Researcher: How does a nanobody cover a patch of aromatic and aliphatic side chains while also suiting the charged residues around it? That is the problem posed by the ENTH domain of Arabidopsis thaliana clathrin coat assembly protein AP180.

The target is: TGGGDLTTLEVAILKATSHDEEVPIDDRLVTEILGIISSKKSHAASCAAAIGRRIGRTRNWIVALKSLVLVLRIFQDGDPYFPREVLHAMKRGAKILNLSSFRDDSNSCPWDFTAFVRTFALYLDERLDCFLTGKLQR

The starting binder is: QLQLVESGGGLVQAGGSMRLSCAASGSISGYFMGWHRQAPGKQRELVAAILEGVTRYDDSVKGRFTISRDNTKNTVYLQMNSLKVEDTAVYYCARLTGRGGPRDYWGQGTQVTVSS

Structure prediction before any mutation:
Amino acid sequence: TGGGDLTTLEVAILKATSHDEEVPIDDRLVTEILGIISSKKSHAASCAAAIGRRIGRTRNWIVALKSLVLVLRIFQDGDPYFPREVLHAMKRGAKILNLSSFRDDSNSCPWDFTAFVRTFALYLDERLDCFLTGKLQR
Amino acid sequence: QLQLVESGGGLVQAGGSMRLSCAASGSISGYFMGWHRQAPGKQRELVAAILEGVTRYDDSVKGRFTISRDNTKNTVYLQMNSLKVEDTAVYYCARLTGRGGPRDYWGQGTQVTVSS
């Protein structure tokens, strides 16, 4: 399917969700991702799928948390069809907001950070319903 | 180097309220921020944490404390209601890496004393 734009999208997602604990999510990468998914209708679905692969493969709480922050940023500022694409990806088995079983095994016993990831995912699940309802009614 | 300065502590009667502020010398946008406390003879414990609009609290303060942030003022707040004597501690603001130790940035702390 689309070659250069989809490769650029996946690379940007990987960079935005890096496991570097001392670096916040990079706003420039978020802006780049927002631009790519707005340029073609299928890119929102590709983005949701790519984030799902990232979250589903990681055992690192930083990667998981940055991925959820990225979802939030796209809900807030991104393509209006992205929330539906997240829902569709989860229905196909992607682990995006359904993270009750998430565990970080990468280090010693981090305080509550695994619980914080789960809390963030639940928060976003609530906002997903809001975005789906509000955006569809407009 | 990021500097964090806590303010707003003091003496308050049990059942009262108090609001702590943590002013940062640089941007806190996108960073995982938290409030810790250390009571005499006890270890420092995380009380509340915030990233973006998502918050989480220690069970001992749920429903009584609220963490918030204002990124335009680079400030983090802790609103403390229904204070108990057990809440007496030095309260520290921190920018957290999740591992503790030298990578975290800590304030010098502000004393909160709850009298019966």

Modeller: All structures and outcomes here are computed predictions, untested by experiment. Numbering runs sequentially along each chain, without an antibody scheme. Initially, the binder's CDR2 lies against helices bearing target Phe116 and Phe120, while CDR3 reaches target Glu21 in a loop. Each step modifies the current lead, the best design so far.

Researcher: With Gly30→Leu in CDR1 and Ala49→Phe in CDR2, would the complex be more or less stable?

Modeller: Probably less stable in the model, so neither is kept. Binder Leu30 reaches target Arg73, and Phe49 spreads beyond target Phe116 to Trp111 and Phe113. But the binder shifts, and its Arg56 loses a hydrogen bond to target Thr119. Added bulk at either position could be responsible.

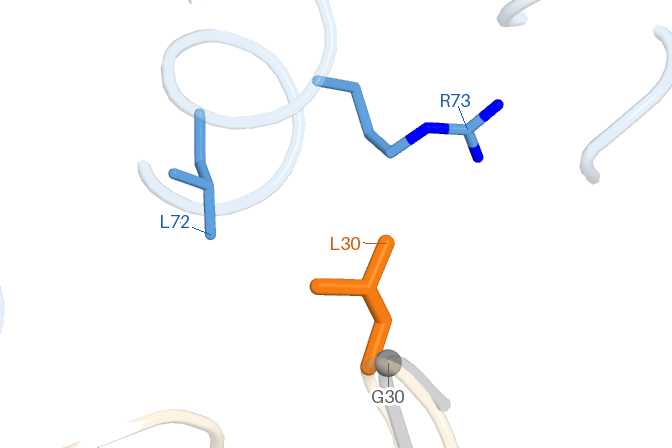
Gly30→Leu, with the old binder overlaid on the new pose, shows the old residue in gray, the new in orange, and target Leu72 and Arg73 in blue. Only one of the repeated predictions is pictured each time, with dashes for its possible hydrogen bonds; the text goes by what most predictions agree on, which may be fewer bonds.

Researcher: For Phe32→Tyr in CDR1 with Arg56→Tyr in CDR2, which way does binding move?

Modeller: Upward: predicted binding improves, and this becomes the current lead. Binder Tyr56 keeps arginine's contacts with target Ala115 and Phe116 but lacks its hydrogen bond to Thr119. Binder Tyr32 retains target Phe113 and Phe116 and leaves Trp61. This step alone cannot apportion the credit.

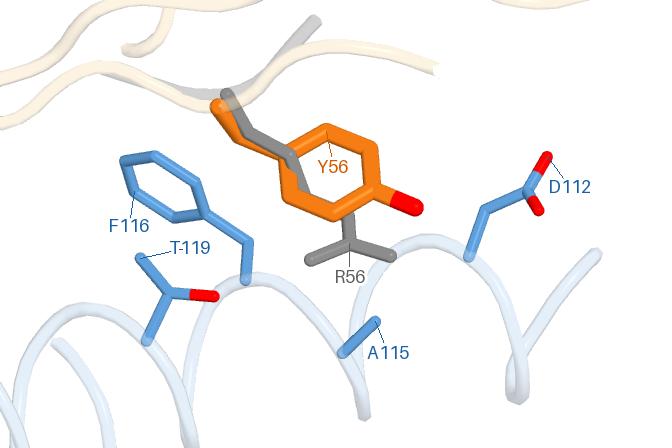
Arg56→Tyr is shown beside target Ala115, Phe116 and Thr119.

Researcher: How does predicted affinity change with Gly98→Val in CDR3?

Modeller: It falls sharply, so glycine stays. Glycine only grazes target Trp61 and Phe113, yet with valine the binder has no reliable placement. The loop may need glycine's small size or backbone freedom.

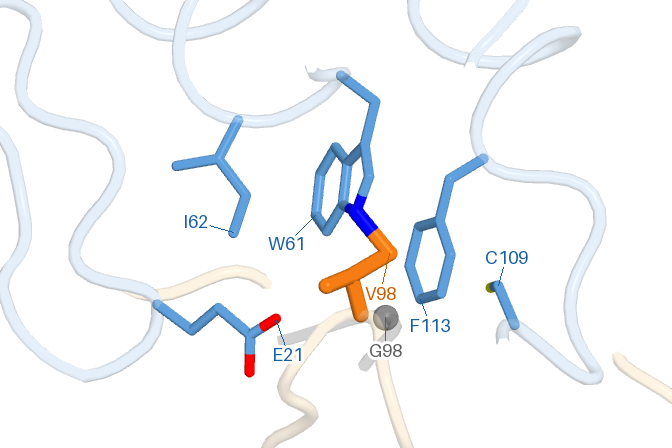
Gly98→Val appears with target Glu21, Trp61 and Phe113.

Researcher: Is Tyr56→Asn likely to hurt the interaction?

Modeller: Yes, it is predicted to, and is dropped. Asparagine still meets target Phe116 but loses Ala115, suggesting that a short polar side chain covers this nonpolar spot less well than a ring.

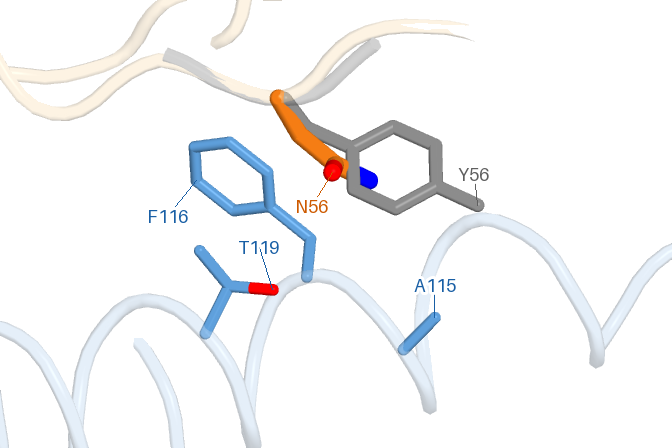
Tyr56→Asn is drawn with target Ala115, Phe116 and Thr119.

Researcher: In the model, do Leu96→Trp and Arg99→Leu in CDR3 tighten or loosen the complex?

Modeller: They loosen it, so the lead stands. Binder Trp96 keeps target Phe113 and adds Trp111, while position 99 trades target Ile62 for Glu21. Leucine beside a carboxylate may be a poor match, or tryptophan too large; the two effects cannot be separated.

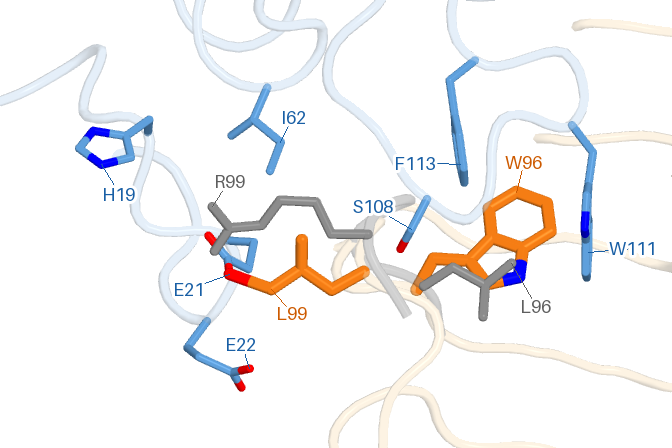
Leu96→Trp and Arg99→Leu appear among target Glu21, Ile62, Trp111 and Phe113.

Researcher: Would reverting Tyr32→Phe make the complex more or less stable?

Modeller: About equally stable, as computed, and Tyr32 remains. Phenylalanine adds target Trp61 and Trp111 to Phe113 and Phe116 without evident benefit. Since this variant differs from the start only by Arg56→Tyr, that replacement appears to account for the earlier gain.

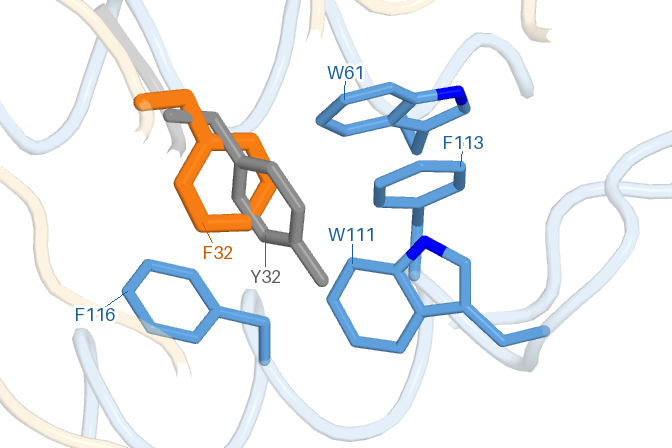
Tyr32→Phe is shown with target Trp61, Trp111, Phe113 and Phe116.

Researcher: In which direction does Tyr32→Asn take binding?

Modeller: Downward in the prediction, so it is set aside. Asparagine merely brushes target Phe113 and Phe116, where tyrosine rests its ring. New salt bridges from binder Arg95 and Arg99 to target Glu22 and Glu21 apparently cannot make up for the lost packing.

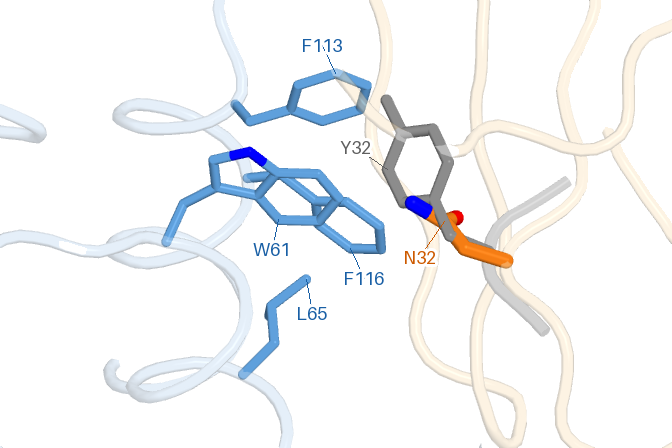
Tyr32→Asn appears near target Trp61, Leu65, Phe113 and Phe116.

Researcher: What happens to predicted affinity with Gly98→Ala?

Modeller: It falls, and glycine is retained. Alanine gains contact with target Glu21, Trp61 and Ile62, and its backbone hydrogen-bonds to target Trp61 and Asn107. However, binder Ala49 loses target Phe116, and binder Tyr56 loses target Ala115. Even a methyl group here may disturb how CDR2 sits.

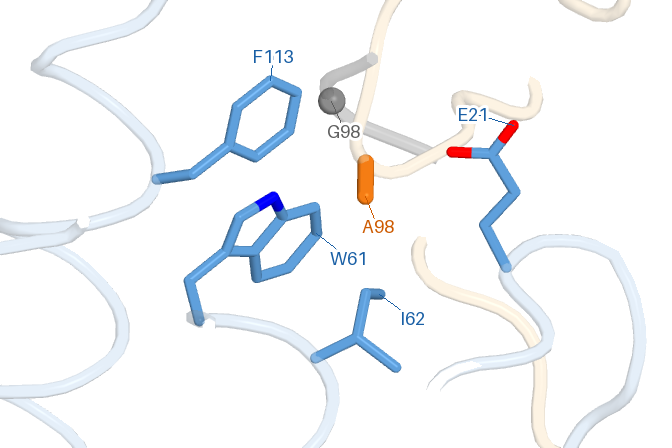
Gly98→Ala is drawn beside target Glu21, Trp61 and Ile62.

Researcher: Is Val54→Ile in CDR2 likely to harm the interaction?

Modeller: Yes, harm is expected, so valine stays. Both side chains lie against target Phe116, Phe120 and Tyr123. Binder Leu46, in the framework, loses target Asp112, but the contacts offer no clear explanation.

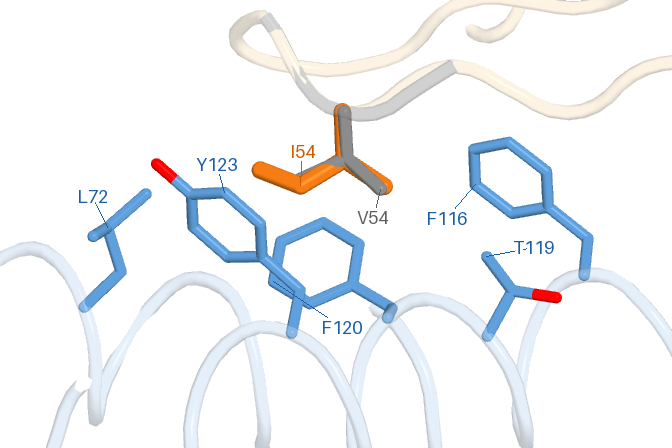
Val54→Ile is shown among target Phe116, Phe120 and Tyr123.

Researcher: Do Tyr32→Leu and, in CDR3, Thr97→Phe tighten or loosen the modelled complex?

Modeller: Neither appreciably, and the lead is unchanged. Binder Leu32 keeps target Phe116, exchanging Phe113 for Trp61 and Trp111. Binder Phe97 adds target Glu21 to threonine's contact with Glu22. Position 32 thus seems able to do without a ring, at least in this pairing.

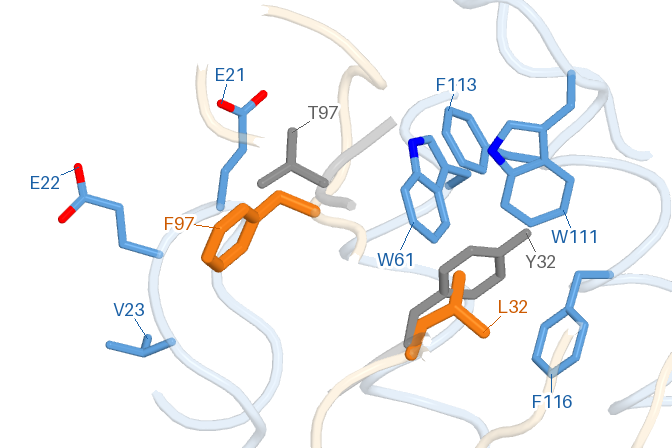
Tyr32→Leu and Thr97→Phe appear with target Glu21, Glu22, Trp61 and Phe116.

Researcher: If Glu52→Trp goes into CDR2, is the complex more or less stable?

Modeller: Less stable by prediction, so it is not kept. Glutamate lies against target Val69 and Phe120; tryptophan keeps Val69 and reaches Ile25, Asp27 and Arg73. The binder moves, and its Leu51 loses target Phe116 and Phe120, apparently sacrificing central packing for contacts at the edge.

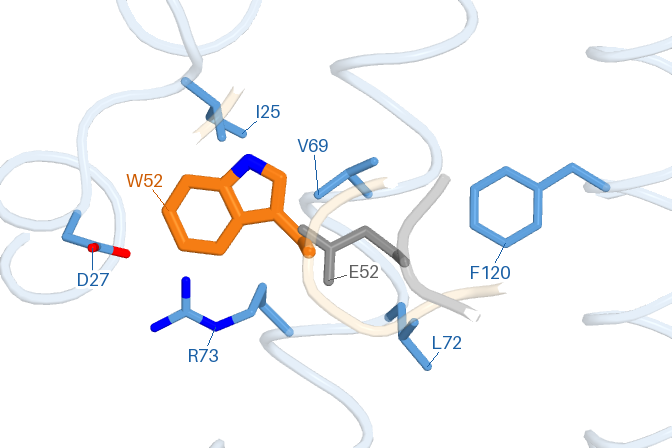
Glu52→Trp is drawn with target Ile25, Asp27, Val69 and Arg73.

Researcher: Which way does binding go with Tyr32→Phe plus Gly101→Ser in CDR3?

Modeller: Predicted binding stays about level, and neither is adopted. Binder Phe32 adds target Val23, Trp61 and Trp111, again without a net gain. Neither glycine nor serine at binder position 101 touches the target consistently.

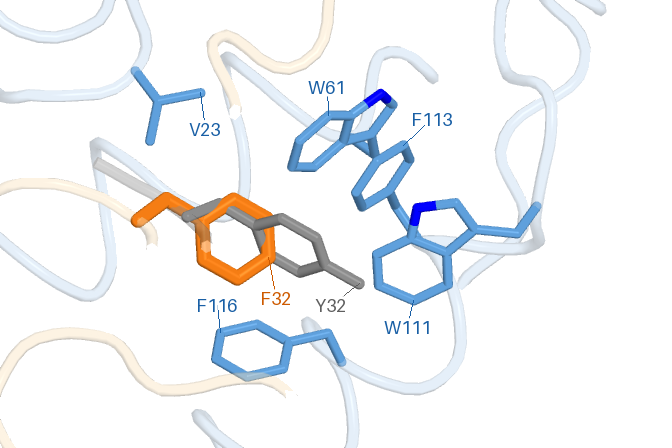
Tyr32→Phe is shown near target Val23, Trp61 and Trp111.

Researcher: Describe the change in predicted affinity from Tyr32→Phe with Tyr56→Asn.

Modeller: It falls, so the lead holds. Binder Asn56 touches target Trp111 and Phe116 but again misses Ala115. Because Tyr32→Phe alone is roughly neutral, losing Tyr56 is the likely cause.

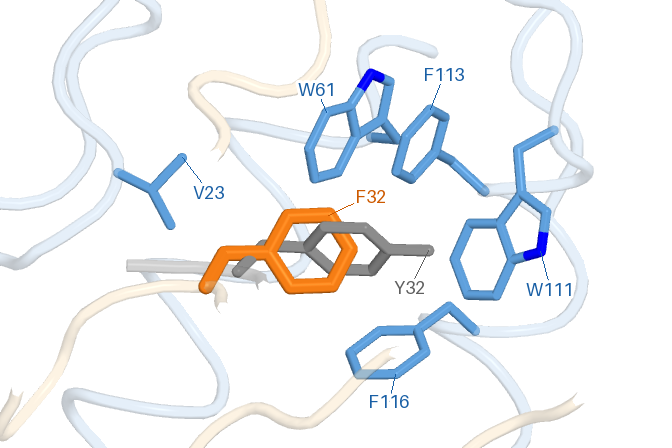
Tyr32→Phe appears with target Trp61, Trp111, Phe113 and Phe116.

Researcher: Is Gly30→Trp likely to hurt the interaction?

Modeller: Yes, severely in the model, and it is discarded. Glycine skims target Pro24, whereas tryptophan leaves no trustworthy arrangement to inspect. Limited room at this binder position would also fit the earlier leucine variant.

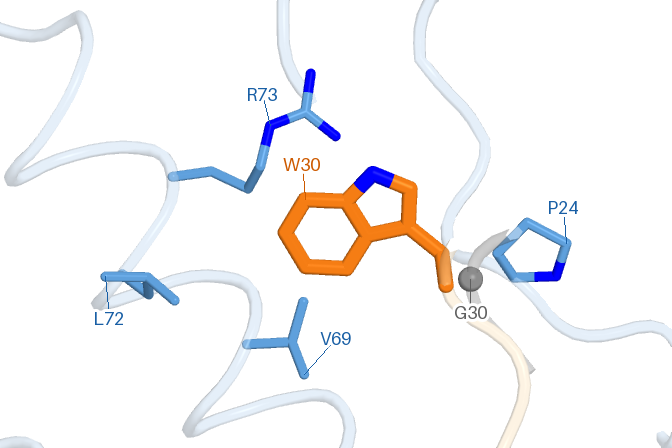
Gly30→Trp is drawn near target Pro24, Val69, Leu72 and Arg73.

Researcher: Does Tyr56→Val tighten or loosen the computed complex?

Modeller: It loosens it, so tyrosine remains. Like asparagine, valine keeps target Phe116 and loses Ala115. Nonpolar character alone seems insufficient, and since arginine reaches both yet does less well than tyrosine, the broad ring probably matters.

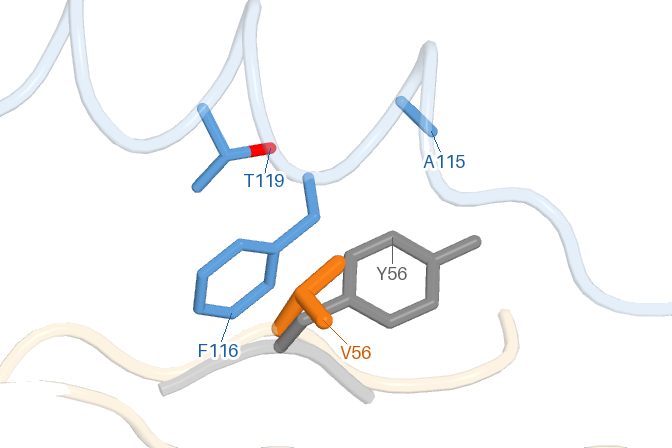
Tyr56→Val is shown beside target Ala115, Phe116 and Thr119.

Researcher: Would Leu96→Pro leave the complex more or less stable?

Modeller: Far more stable in the prediction, making this the current lead. Leucine contacts target Phe113; proline also meets Trp61 and Trp111. Binder Tyr32 gains those tryptophans too, and binder Tyr31 hydrogen-bonds to the backbone of target Glu22. Similar contacts appear in variants that bring no gain, so proline's restriction of the backbone may be what helps, holding CDR3 in a suitable shape.

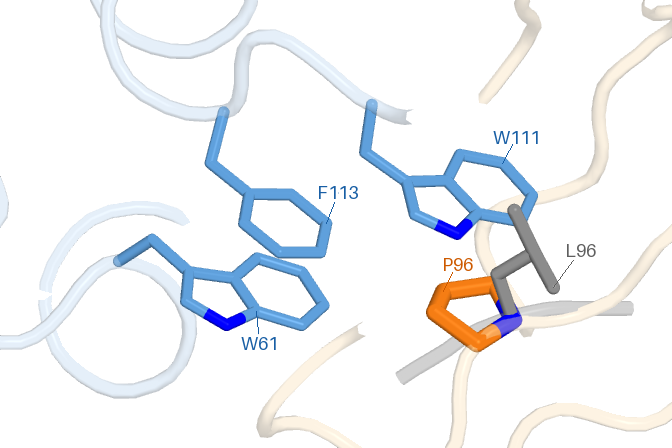
Leu96→Pro appears among target Trp61, Trp111 and Phe113.

Researcher: On that lead, which way does Ala49→Leu move binding?

Modeller: Steeply downward, as modelled, so alanine stays. Leucine adds target Phe113 to Phe116, but the binder is displaced. Its Tyr32 loses target Trp111 and Phe116, and its Tyr31 loses the hydrogen bond to target Glu22. As in the variant with phenylalanine here, crowding is a plausible cause.

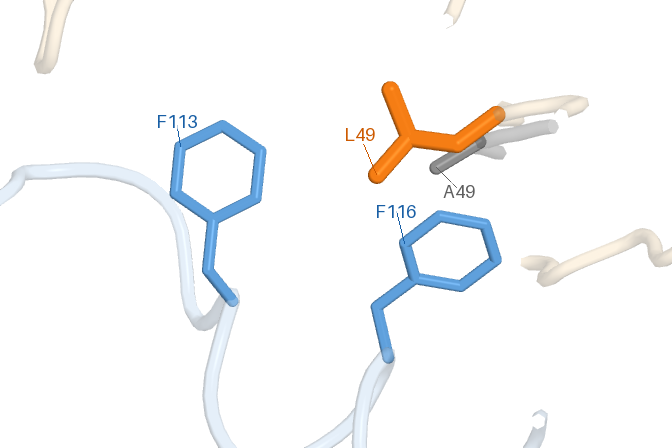
Ala49→Leu is drawn beside target Phe113 and Phe116.

Researcher: How does predicted affinity respond to Asp104→Tyr in CDR3?

Modeller: It rises slightly, and the replacement is kept. Aspartate hydrogen-bonds to target Trp111; tyrosine instead bonds to Asp112 and rests against Phe113. The binder resettles, its Glu52 forming a salt bridge with target Arg73 and its Tyr56 reaching target Thr119. Binder Tyr32 gives up target Trp61 and Trp111. Swapping a negative charge for a ring may suit this acidic and aromatic corner.

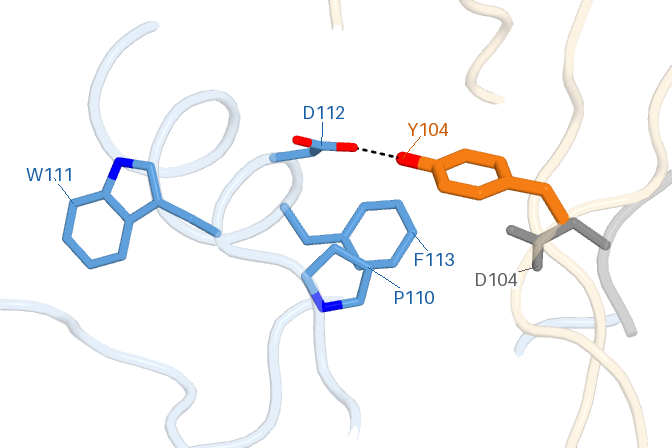
Asp104→Tyr is shown with target Pro110, Trp111, Asp112 and Phe113.

Researcher: Which design is best overall?

Modeller: The one carrying Phe32→Tyr, Arg56→Tyr, Leu96→Pro and Asp104→Tyr. It is predicted to bind far better than the start, with a confidently modelled interface.

Its sequence is: QLQLVESGGGLVQAGGSMRLSCAASGSISGYYMGWHRQAPGKQRELVAAILEGVTYYDDSVKGRFTISRDNTKNTVYLQMNSLKVEDTAVYYCARPTGRGGPRYYWGQGTQVTVSS

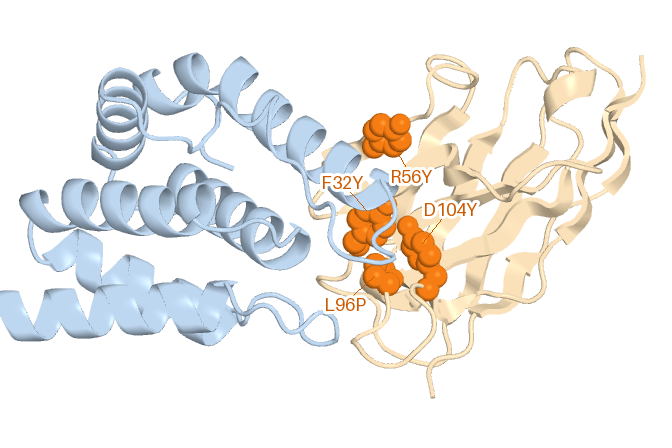
The whole final complex shows the target in pale blue and the binder in pale orange, with side chains that differ from the start as orange spheres.

Researcher: What does this target want from a binder?

Modeller: The predictions favor nonpolar cover over target Phe113, Phe116 and Phe120. On the binder, that means Leu51 and Val54 at the centre, tyrosine at 56, a sizeable hydrophobic side chain at 32, proline at 96 and, more modestly, tyrosine at 104. Around them, binder Glu52, Arg95 and Arg103 pair with target Arg73, Glu22 and Glu21 respectively, though no step isolates those salt bridges.

They also favor keeping binder Gly30, Ala49 and Gly98 small, and avoiding asparagine at 32, tryptophan at 52, isoleucine at 54 and short side chains at 56. Extra contacts tend not to help when they cost the binder its packing against target Phe116.